# Tuning a minibinder against a bacterial DUF3795 domain-containing protein

The target is a bacterial DUF3795 domain-containing protein: MPEWTEKEIADKKLMAPCGLYCGTCGVYIATRDNNKKFKAVLGGLYGTRPEETECLGCMQADPPEKLYAFCRACTIRECVSQKGYYSCHQCDQWPCDQITTFGLATGRRVMQHAIPLWREKVAEHGDEKGSIEWARAECRRYHCPDCGNPLFRGAQRCRACGRSVADDLDGSL

The starting binder: SRKRVIREFKKILKRANDAGFSPEEIIKEINDNYYEVVSSEKEEDLFEKLIFRLADFFFDEDNDEDPLTIDFEQ

Predicted complex (target, then binder):
Amino acid sequence: MPEWTEKEIADKKLMAPCGLYCGTCGVYIATRDNNKKFKAVLGGLYGTRPEETECLGCMQADPPEKLYAFCRACTIRECVSQKGYYSCHQCDQWPCDQITTFGLATGRRVMQHAIPLWREKVAEHGDEKGSIEWARAECRRYHCPDCGNPLFRGAQRCRACGRSVADDLDGSL
Amino acid sequence: SRKRVIREFKKILKRANDAGFSPEEIIKEINDNYYEVVSSEKEEDLFEKLIFRLADFFFDEDNDEDPLTIDFEQ
């Protein structure tokens, strides 16, 4: 899996309002890296055909080039937009029912640390720079502690060296 | 319990793999059996982690290793 570039880290299209940074999303990575096998596997998991299991970020301009169906119908993104926010970190009702009932346990684990971290970075650096530093911290989190190989959100082992990474990677409920 | 969830997960994986299912079909078969294996939030979390372990195994397009060799009990 290729390392995230500085352009990706700064890309607002990848800054999912819910805190599930798109740069570490398996569907984004499979799309970016043209990994057809991983697209098919993720499609089997989520109930979509491989050709539909593609995403270039949840905050793409309308009409999006490639937006995954679950992201297209995302009520969290819609909620943030209707409130005039760019992120759930700006909402004083967080964590709300949409966050606490999010359908994937991995997503619930990540949001619990990602949104507070986003608030901290914005408090320190302002909206634009703070969001870039948040995305950088999310990318930095997703590396193998032994060999430094990049990992996707939900990864259980490092593909390069084989070490287990499951316990702390995405956080705890 | 953790051991029971892993055991049931491995049974489903073995049946699908032995039947010649593709990686996509294996993952879908496991996910379709979710409600027969998972009975709590802790078991949901574990089951999801096991699925991601298998998805990670399938990440490399040129990996032809047998998924039955994965150690799910770590």
């Amino acid at each position: 899996m290729p390392e995230w570039t500085e352009k990706e880290i700064a890309d607002k299209k990848l800054m999912a309002p819910c805190g599930l940074y798109c740069g570490t999303c398996g569907v984004y990575i499979a799309t970016r890296d043209n990994n057809k096998k991983f697209k098919a596997v993720l499609g089997g998991l989520y109930g979509t055909r491989p050709e539909e299991t593609e995403c270039l970020g949840c905050m793409q301009a309308d009409p999006p080039e490639k937006l995954y169906a679950f992201c297209r119908a995302c009520t969290i993104r819609e909620c943030v937009s209707q409130k005039g926010y760019y992120s759930c970190h700006q909402c004083d009702q967080w964590p709300c029912d949409q966050i606490t009932t999010f359908g994937l346990a991995t997503g619930r684990r990540v949001m619990q640390h990602a949104i507070p971290l986003w608030r901290e970075k914005v408090a320190e650096h302002g909206d634009e720079k703070g969001s870039i530093e948040w995305a950088r911290a999310e990318c930095r989190r997703y590396h193998c502690p032994d060999c430094g190989n990049p990992l996707f959100r939900g990864a259980q082992r490092c593909r390069a060296c084989g070490r287990s990474v499951a316990d702390d990677l995405d956080g705890s409920l | 319990s953790r051991k029971r969830v892993i055991r049931e997960f491995k049974k489903i994986l073995k049946r699908a793999n032995d039947a010649g299912f593709s990686p996509e079909e294996i993952i879908k078969e496991i996910n379709d059996n979710y409600y027969e294996v998972v009975s709590s939030e802790k078991e949901e979390d574990l089951f999801e982690k096991l699925i991601f372990r298998l998805a990670d195994f399938f990440f490399d397009e040129d990996n032809d290793e047998d998924p039955l060799t994965i150690d799910f009990e770590q």

All structures and outcomes here are computer predictions, and none has been checked by experiment.

## The binder's third helix and the loop after it

The first variant, R53K+F57M, is predicted to bind more tightly than the starting design. Binder R53 lies against target Q156 and R157, putting two positive charges close together, while K53 keeps only the Q156 contact. Position 57 hardly reaches the target with either side chain. Less repulsion may be the reason, though the replacements are not tested separately. This variant becomes the baseline.

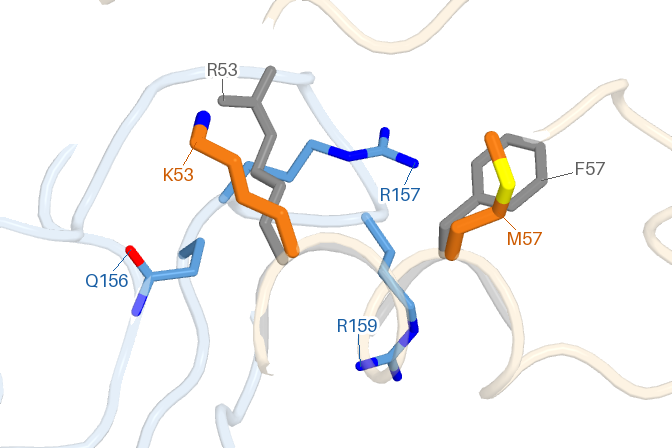
R53K+F57M near target Q156, R157 and R159, with old side chains in gray, new ones in orange and target residues in blue. Each close-up shows one of several predicted models, with close polar atoms joined by dashes; a bond that most other predictions lack is treated as absent in the text.

With D60A+E61D, the binder is predicted to bind more weakly. In its loop, D60 forms a salt bridge with target R159, and E61 hydrogen-bonds to the backbone of target K36 and K37. Alanine has no charge to offer, and the shorter D61 only grazes R159. The loop probably loses its polar anchoring, so the baseline stays.

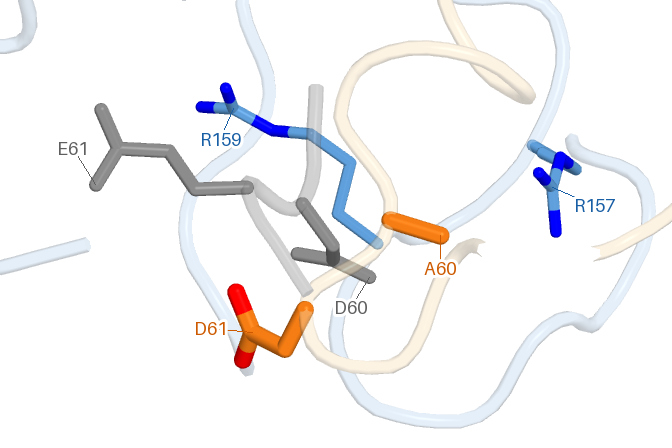
D60A+E61D near target R157 and R159, with the old binder laid onto the new pose.

K49T is also predicted to weaken binding, and is dropped. Binder K49 sits near the positive R109 of the target, but it also rests on target Q156 and pairs with D167. Threonine is too short to do much there. The lysine's reach seems to be worth more than relief from the nearby like charge.

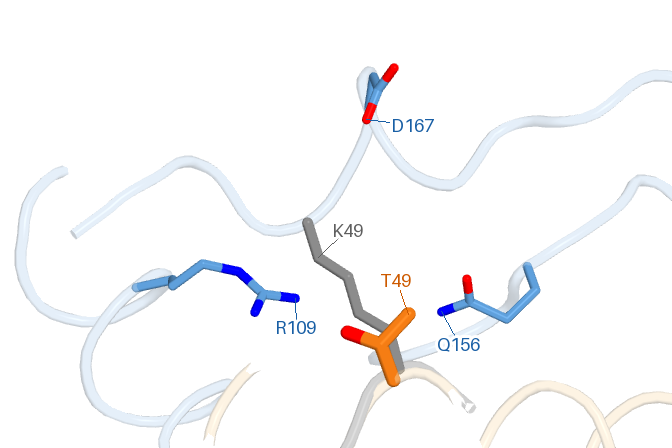
K49T with target R109, Q156 and D167.

F58Y+F59Y is predicted to bind far more tightly and becomes the baseline. Binder Y58 lies on target K37 and V41, just as the phenylalanine does. Y59 keeps the backbone hydrogen bond to target N35 and the packing against F38, F152 and R159, while losing I29. Tyrosine can suit a partly polar surface, but these contacts do not explain so large a gain or show which replacement supplies it.

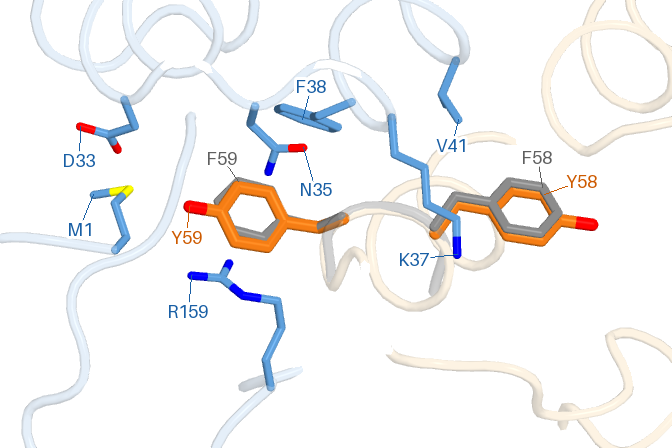
F58Y+F59Y among target residues including D33, N35, K37, F38, V41 and R159.

## Polar contacts on helices 2 and 3

For E48L, the prediction is much weaker binding. Binder E48, on helix 3, lies against target L104 and A105 and hydrogen-bonds to the backbone of A105 and T106, as well as to the T106 side chain. This is the start of a target helix, where exposed backbone NH groups typically welcome a carboxylate. Leucine cannot accept hydrogen bonds and finds no stable contact, which likely explains the loss. E48 stays.

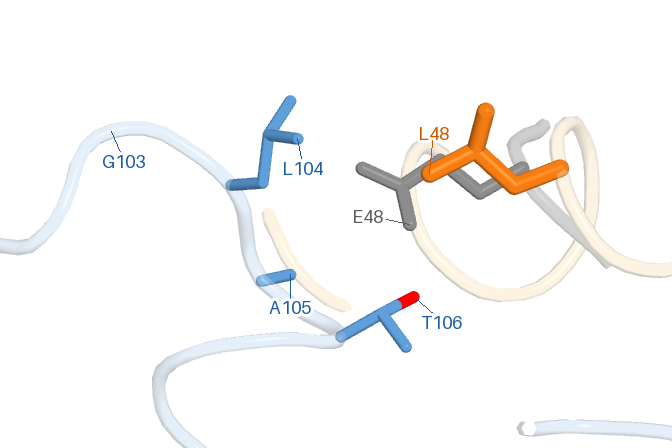
E48L beside target G103, L104, A105 and T106.

The variant N31M+D45Q is predicted to bind far more weakly and is set aside. On binder helix 2, M31 still touches target L45 but gives up the asparagine's hydrogen bond to its backbone. On helix 3, the neutral Q45 still touches target R109 but loses the aspartate's salt bridge, along with contacts to A105 and L173. Both trade a specific polar bond for simple packing, and either could be responsible.

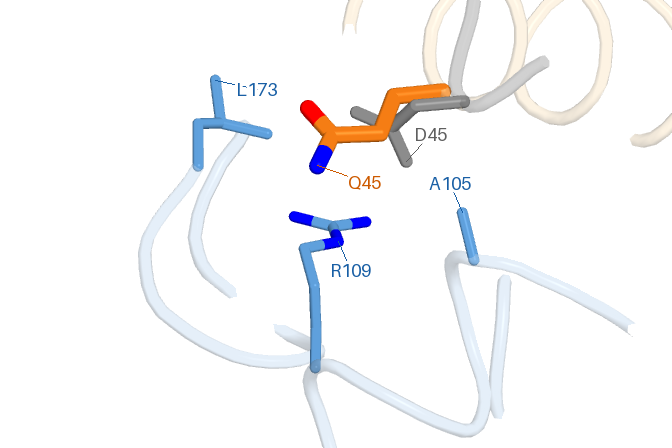
D45Q with target A105, R109 and L173.

E24K+D56N brings a large drop in predicted binding. Binder K24 stays on target A40 but leaves P50. Binder D56 hydrogen-bonds to the backbone of target Q156 and R157, whereas N56 bonds to R159 instead. Losing that backbone grip is a plausible cause, as is adding positive charge against a surface already rich in lysine and arginine. Neither replacement is kept.

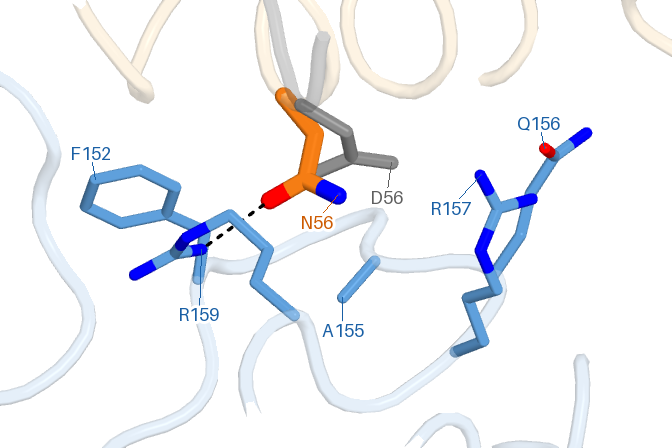
D56N with target F152, A155, Q156, R157 and R159.

## Around the target's F152 and R157, and the edges of the site

K53R+Y59I is predicted to bind more weakly than the baseline, which stands. Restoring binder R53 brings back the close approach to the like-charged target R157. Binder I59 still reaches target F38, F152 and R159, and adds M1. The cost could come from the repulsion or from replacing a flat ring with a smaller, branched side chain.

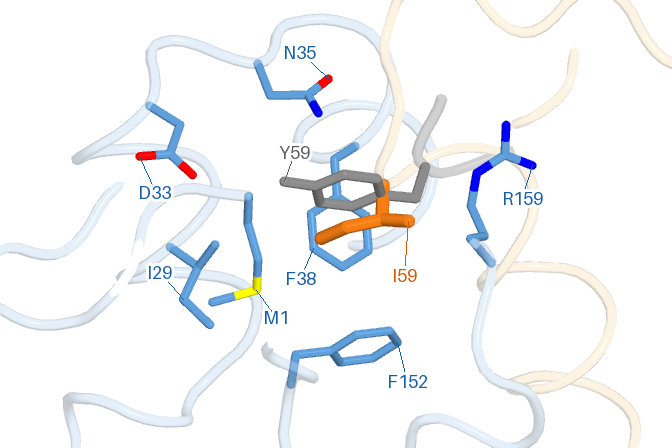
Y59I among target residues including M1, N35, F38, F152 and R159.

On its own, A55L is predicted to tighten binding, and it joins the baseline. The alanine on binder helix 3 barely reaches target F38, V41 and F152. Leucine makes real contact with V41 and F152, apparently filling spare room in a hydrophobic pocket. Nearby, binder Y59 gains a hydrogen bond to target D33.

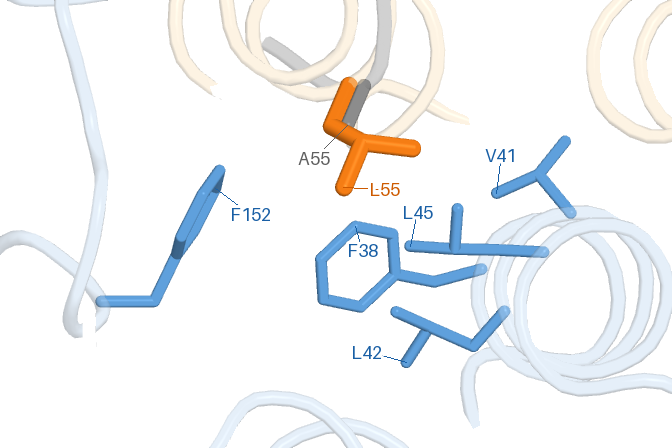
A55L with target F38, V41, L42, L45 and F152.

The binder carrying E24I+N63F is predicted to bind much more weakly, so both are discarded. Its I24 rests on target A40 just as the glutamate does. In the loop, the backbone hydrogen bond from binder N63 to target K37 disappears, and F63 only brushes the surface. Binder L55 also loses target F152. The added hydrophobic side chains seem to gain nothing to offset these losses.

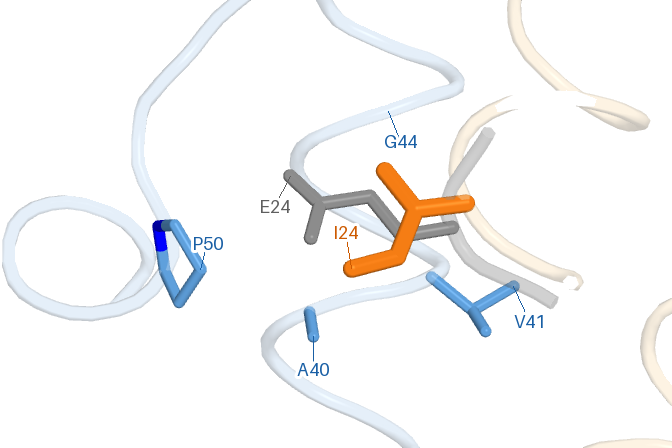
E24I near target A40, V41, G44 and P50.

K53V leaves predicted binding about the same. In the current baseline, binder K53 touches target Q156 and does sit near the positive R157. Valine packs against both without a charge, although the bond from binder Y59 to target D33 is lost. Position 53 evidently does not need a positive charge, and removing it brings no clear benefit. K53 is retained.

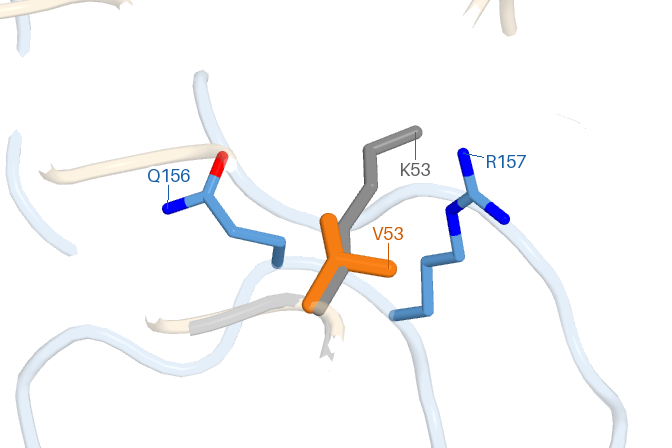
K53V with target Q156 and R157.

## Along the binding face of helix 3

Weaker binding is predicted for E41N+F52I. Binder E41 forms a salt bridge with target R108 and touches L173, while N41 offers only a hydrogen bond to R108. Binder I52 keeps the phenylalanine's contacts with target F152 and G154 and adds A155. The lost charge pair is the more visible cost, but the missing ring may matter too. The baseline is unchanged.

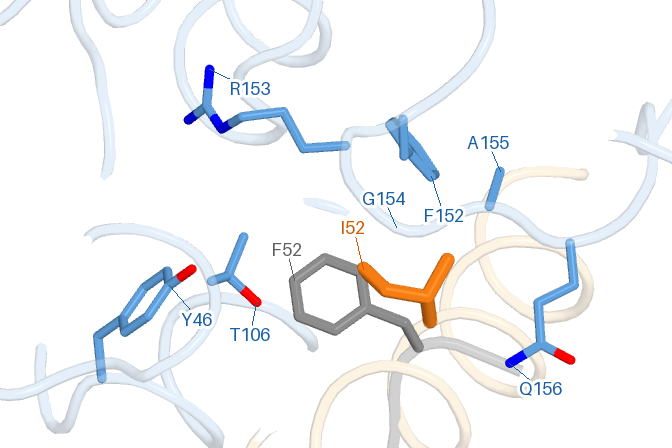
F52I among target residues including F152, R153, G154 and A155.

E48D is predicted to bind about as tightly as the baseline, and is not adopted. The shorter binder side chain loses target L104 and the bonds to the backbone of A105 and T106. It keeps a hydrogen bond to T106, however, and gains a salt bridge with R109. Set beside E48L, this suggests that the site needs a carboxylate and can accommodate it in more than one way.

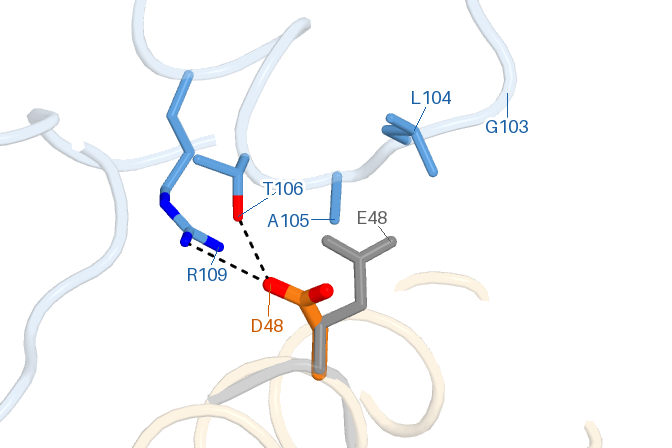
E48D with target L104, A105, T106 and R109.

With L55W, the binder is predicted to bind far more weakly. Tryptophan reaches target F38, L42 and L45 as well as F152, but leaves V41. Its neighbors are disturbed: binder I51 loses target L45, and binder F52 loses target F152. The pocket appears to have room for more than alanine, but not enough for an indole ring without displacing other contacts. L55 stays.

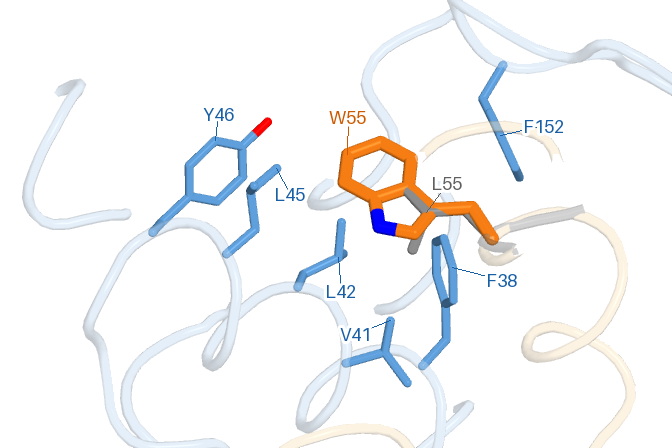
L55W among target F38, V41, L42, L45, Y46 and F152.

E41D+D60T is predicted to weaken binding sharply and is left behind. Binder D41 keeps its charge but makes no lasting contact, probably because it falls short of target R108. In the loop, T60 loses the backbone hydrogen bond that binder D60 makes to target K37 in this baseline. Both positions have now changed in other weaker variants, though never alone, so their shares remain uncertain.

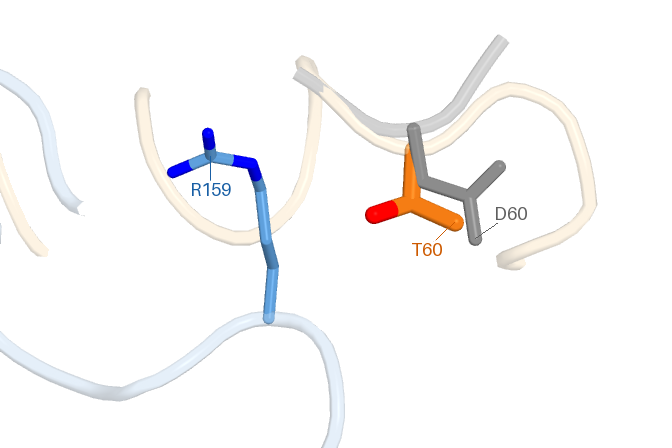
D60T near target R159.

L55V+Y59F is predicted to bind more weakly, and the baseline holds. Binder V55 touches target F38 and F152 but no longer V41. Without the hydroxyl, binder F59 cannot hydrogen-bond to target D33, and it also loses R159. A less well filled pocket and the missing polar bond could each contribute.

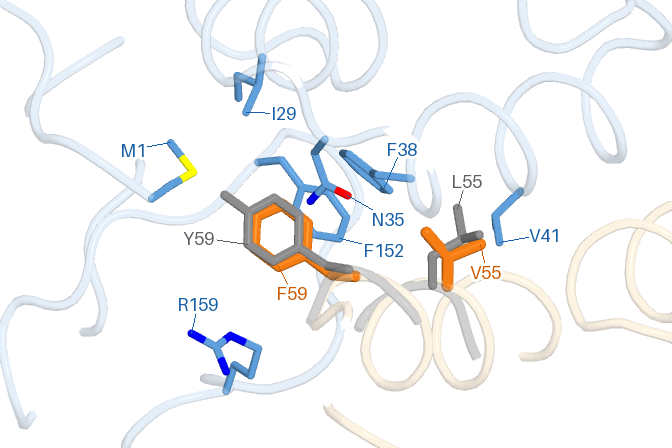
L55V+Y59F among target residues including N35, F38, V41, F152 and R159.

Predicted binding weakens with E44R+L55R, and neither replacement is carried forward. Binder R44 hydrogen-bonds to the backbone of target G103, but turns the salt bridge with R108 into a meeting of like charges. Binder R55 runs past target F38, L42 and F152 to bond with the backbone of R153 and G154. These new bonds apparently cannot pay for the repulsion, the charge in a hydrophobic pocket, or both.

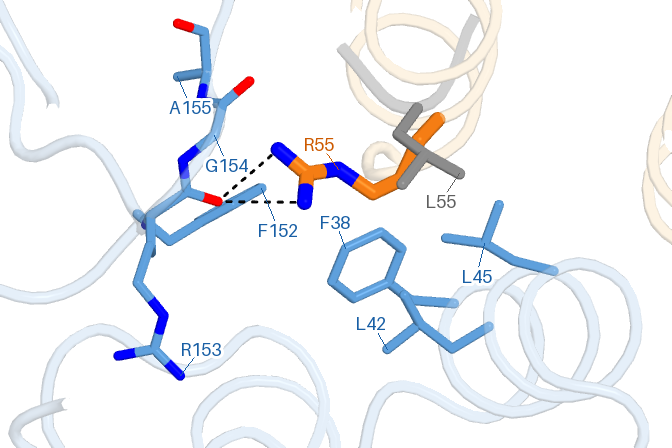
L55R with target F38, L42, L45, F152, R153, G154 and A155.

## What this target wants from a binder

The best design is R53K+A55L+F57M+F58Y+F59Y. It is predicted to bind far more tightly than the starting binder, and its interface is modelled with confidence.

Its sequence is: SRKRVIREFKKILKRANDAGFSPEEIIKEINDNYYEVVSSEKEEDLFEKLIFKLLDMYYDEDNDEDPLTIDFEQ

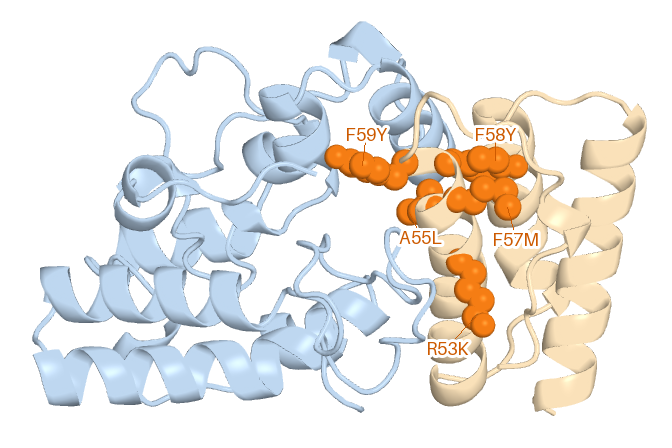
The final complex, with the target in pale blue, the binder in pale orange and the side chains that differ from the start as orange spheres.

The predictions favor a binder that fills the target's hydrophobic patch around F38, V41, L45 and F152 without crowding it. Binder I27, I51 and F52 contribute here, and leucine at 55 does better than either alanine or tryptophan. Tyrosines at binder positions 58 and 59 bring the largest gain as a pair, with Y59 able to hydrogen-bond to target D33.

Around that patch, the predictions favor acidic and polar groups. The clearest need is a carboxylate at binder position 48, facing target A105 and T106, and either glutamate or aspartate serves. Paired replacements also support keeping binder E41, E44 and D45 opposite target R108 and R109, binder N31 and D56 on the target backbone, and binder E24 and the loop residues D60, E61 and N63 along the rim. Binder position 49 prefers lysine to threonine, while 53 accepts lysine or valine.

The changes to avoid are those that remove these carboxylates, shorten a side chain that must reach its partner, swap a polar anchor for a hydrophobic group, or put bulk or charge into the pocket at binder position 55.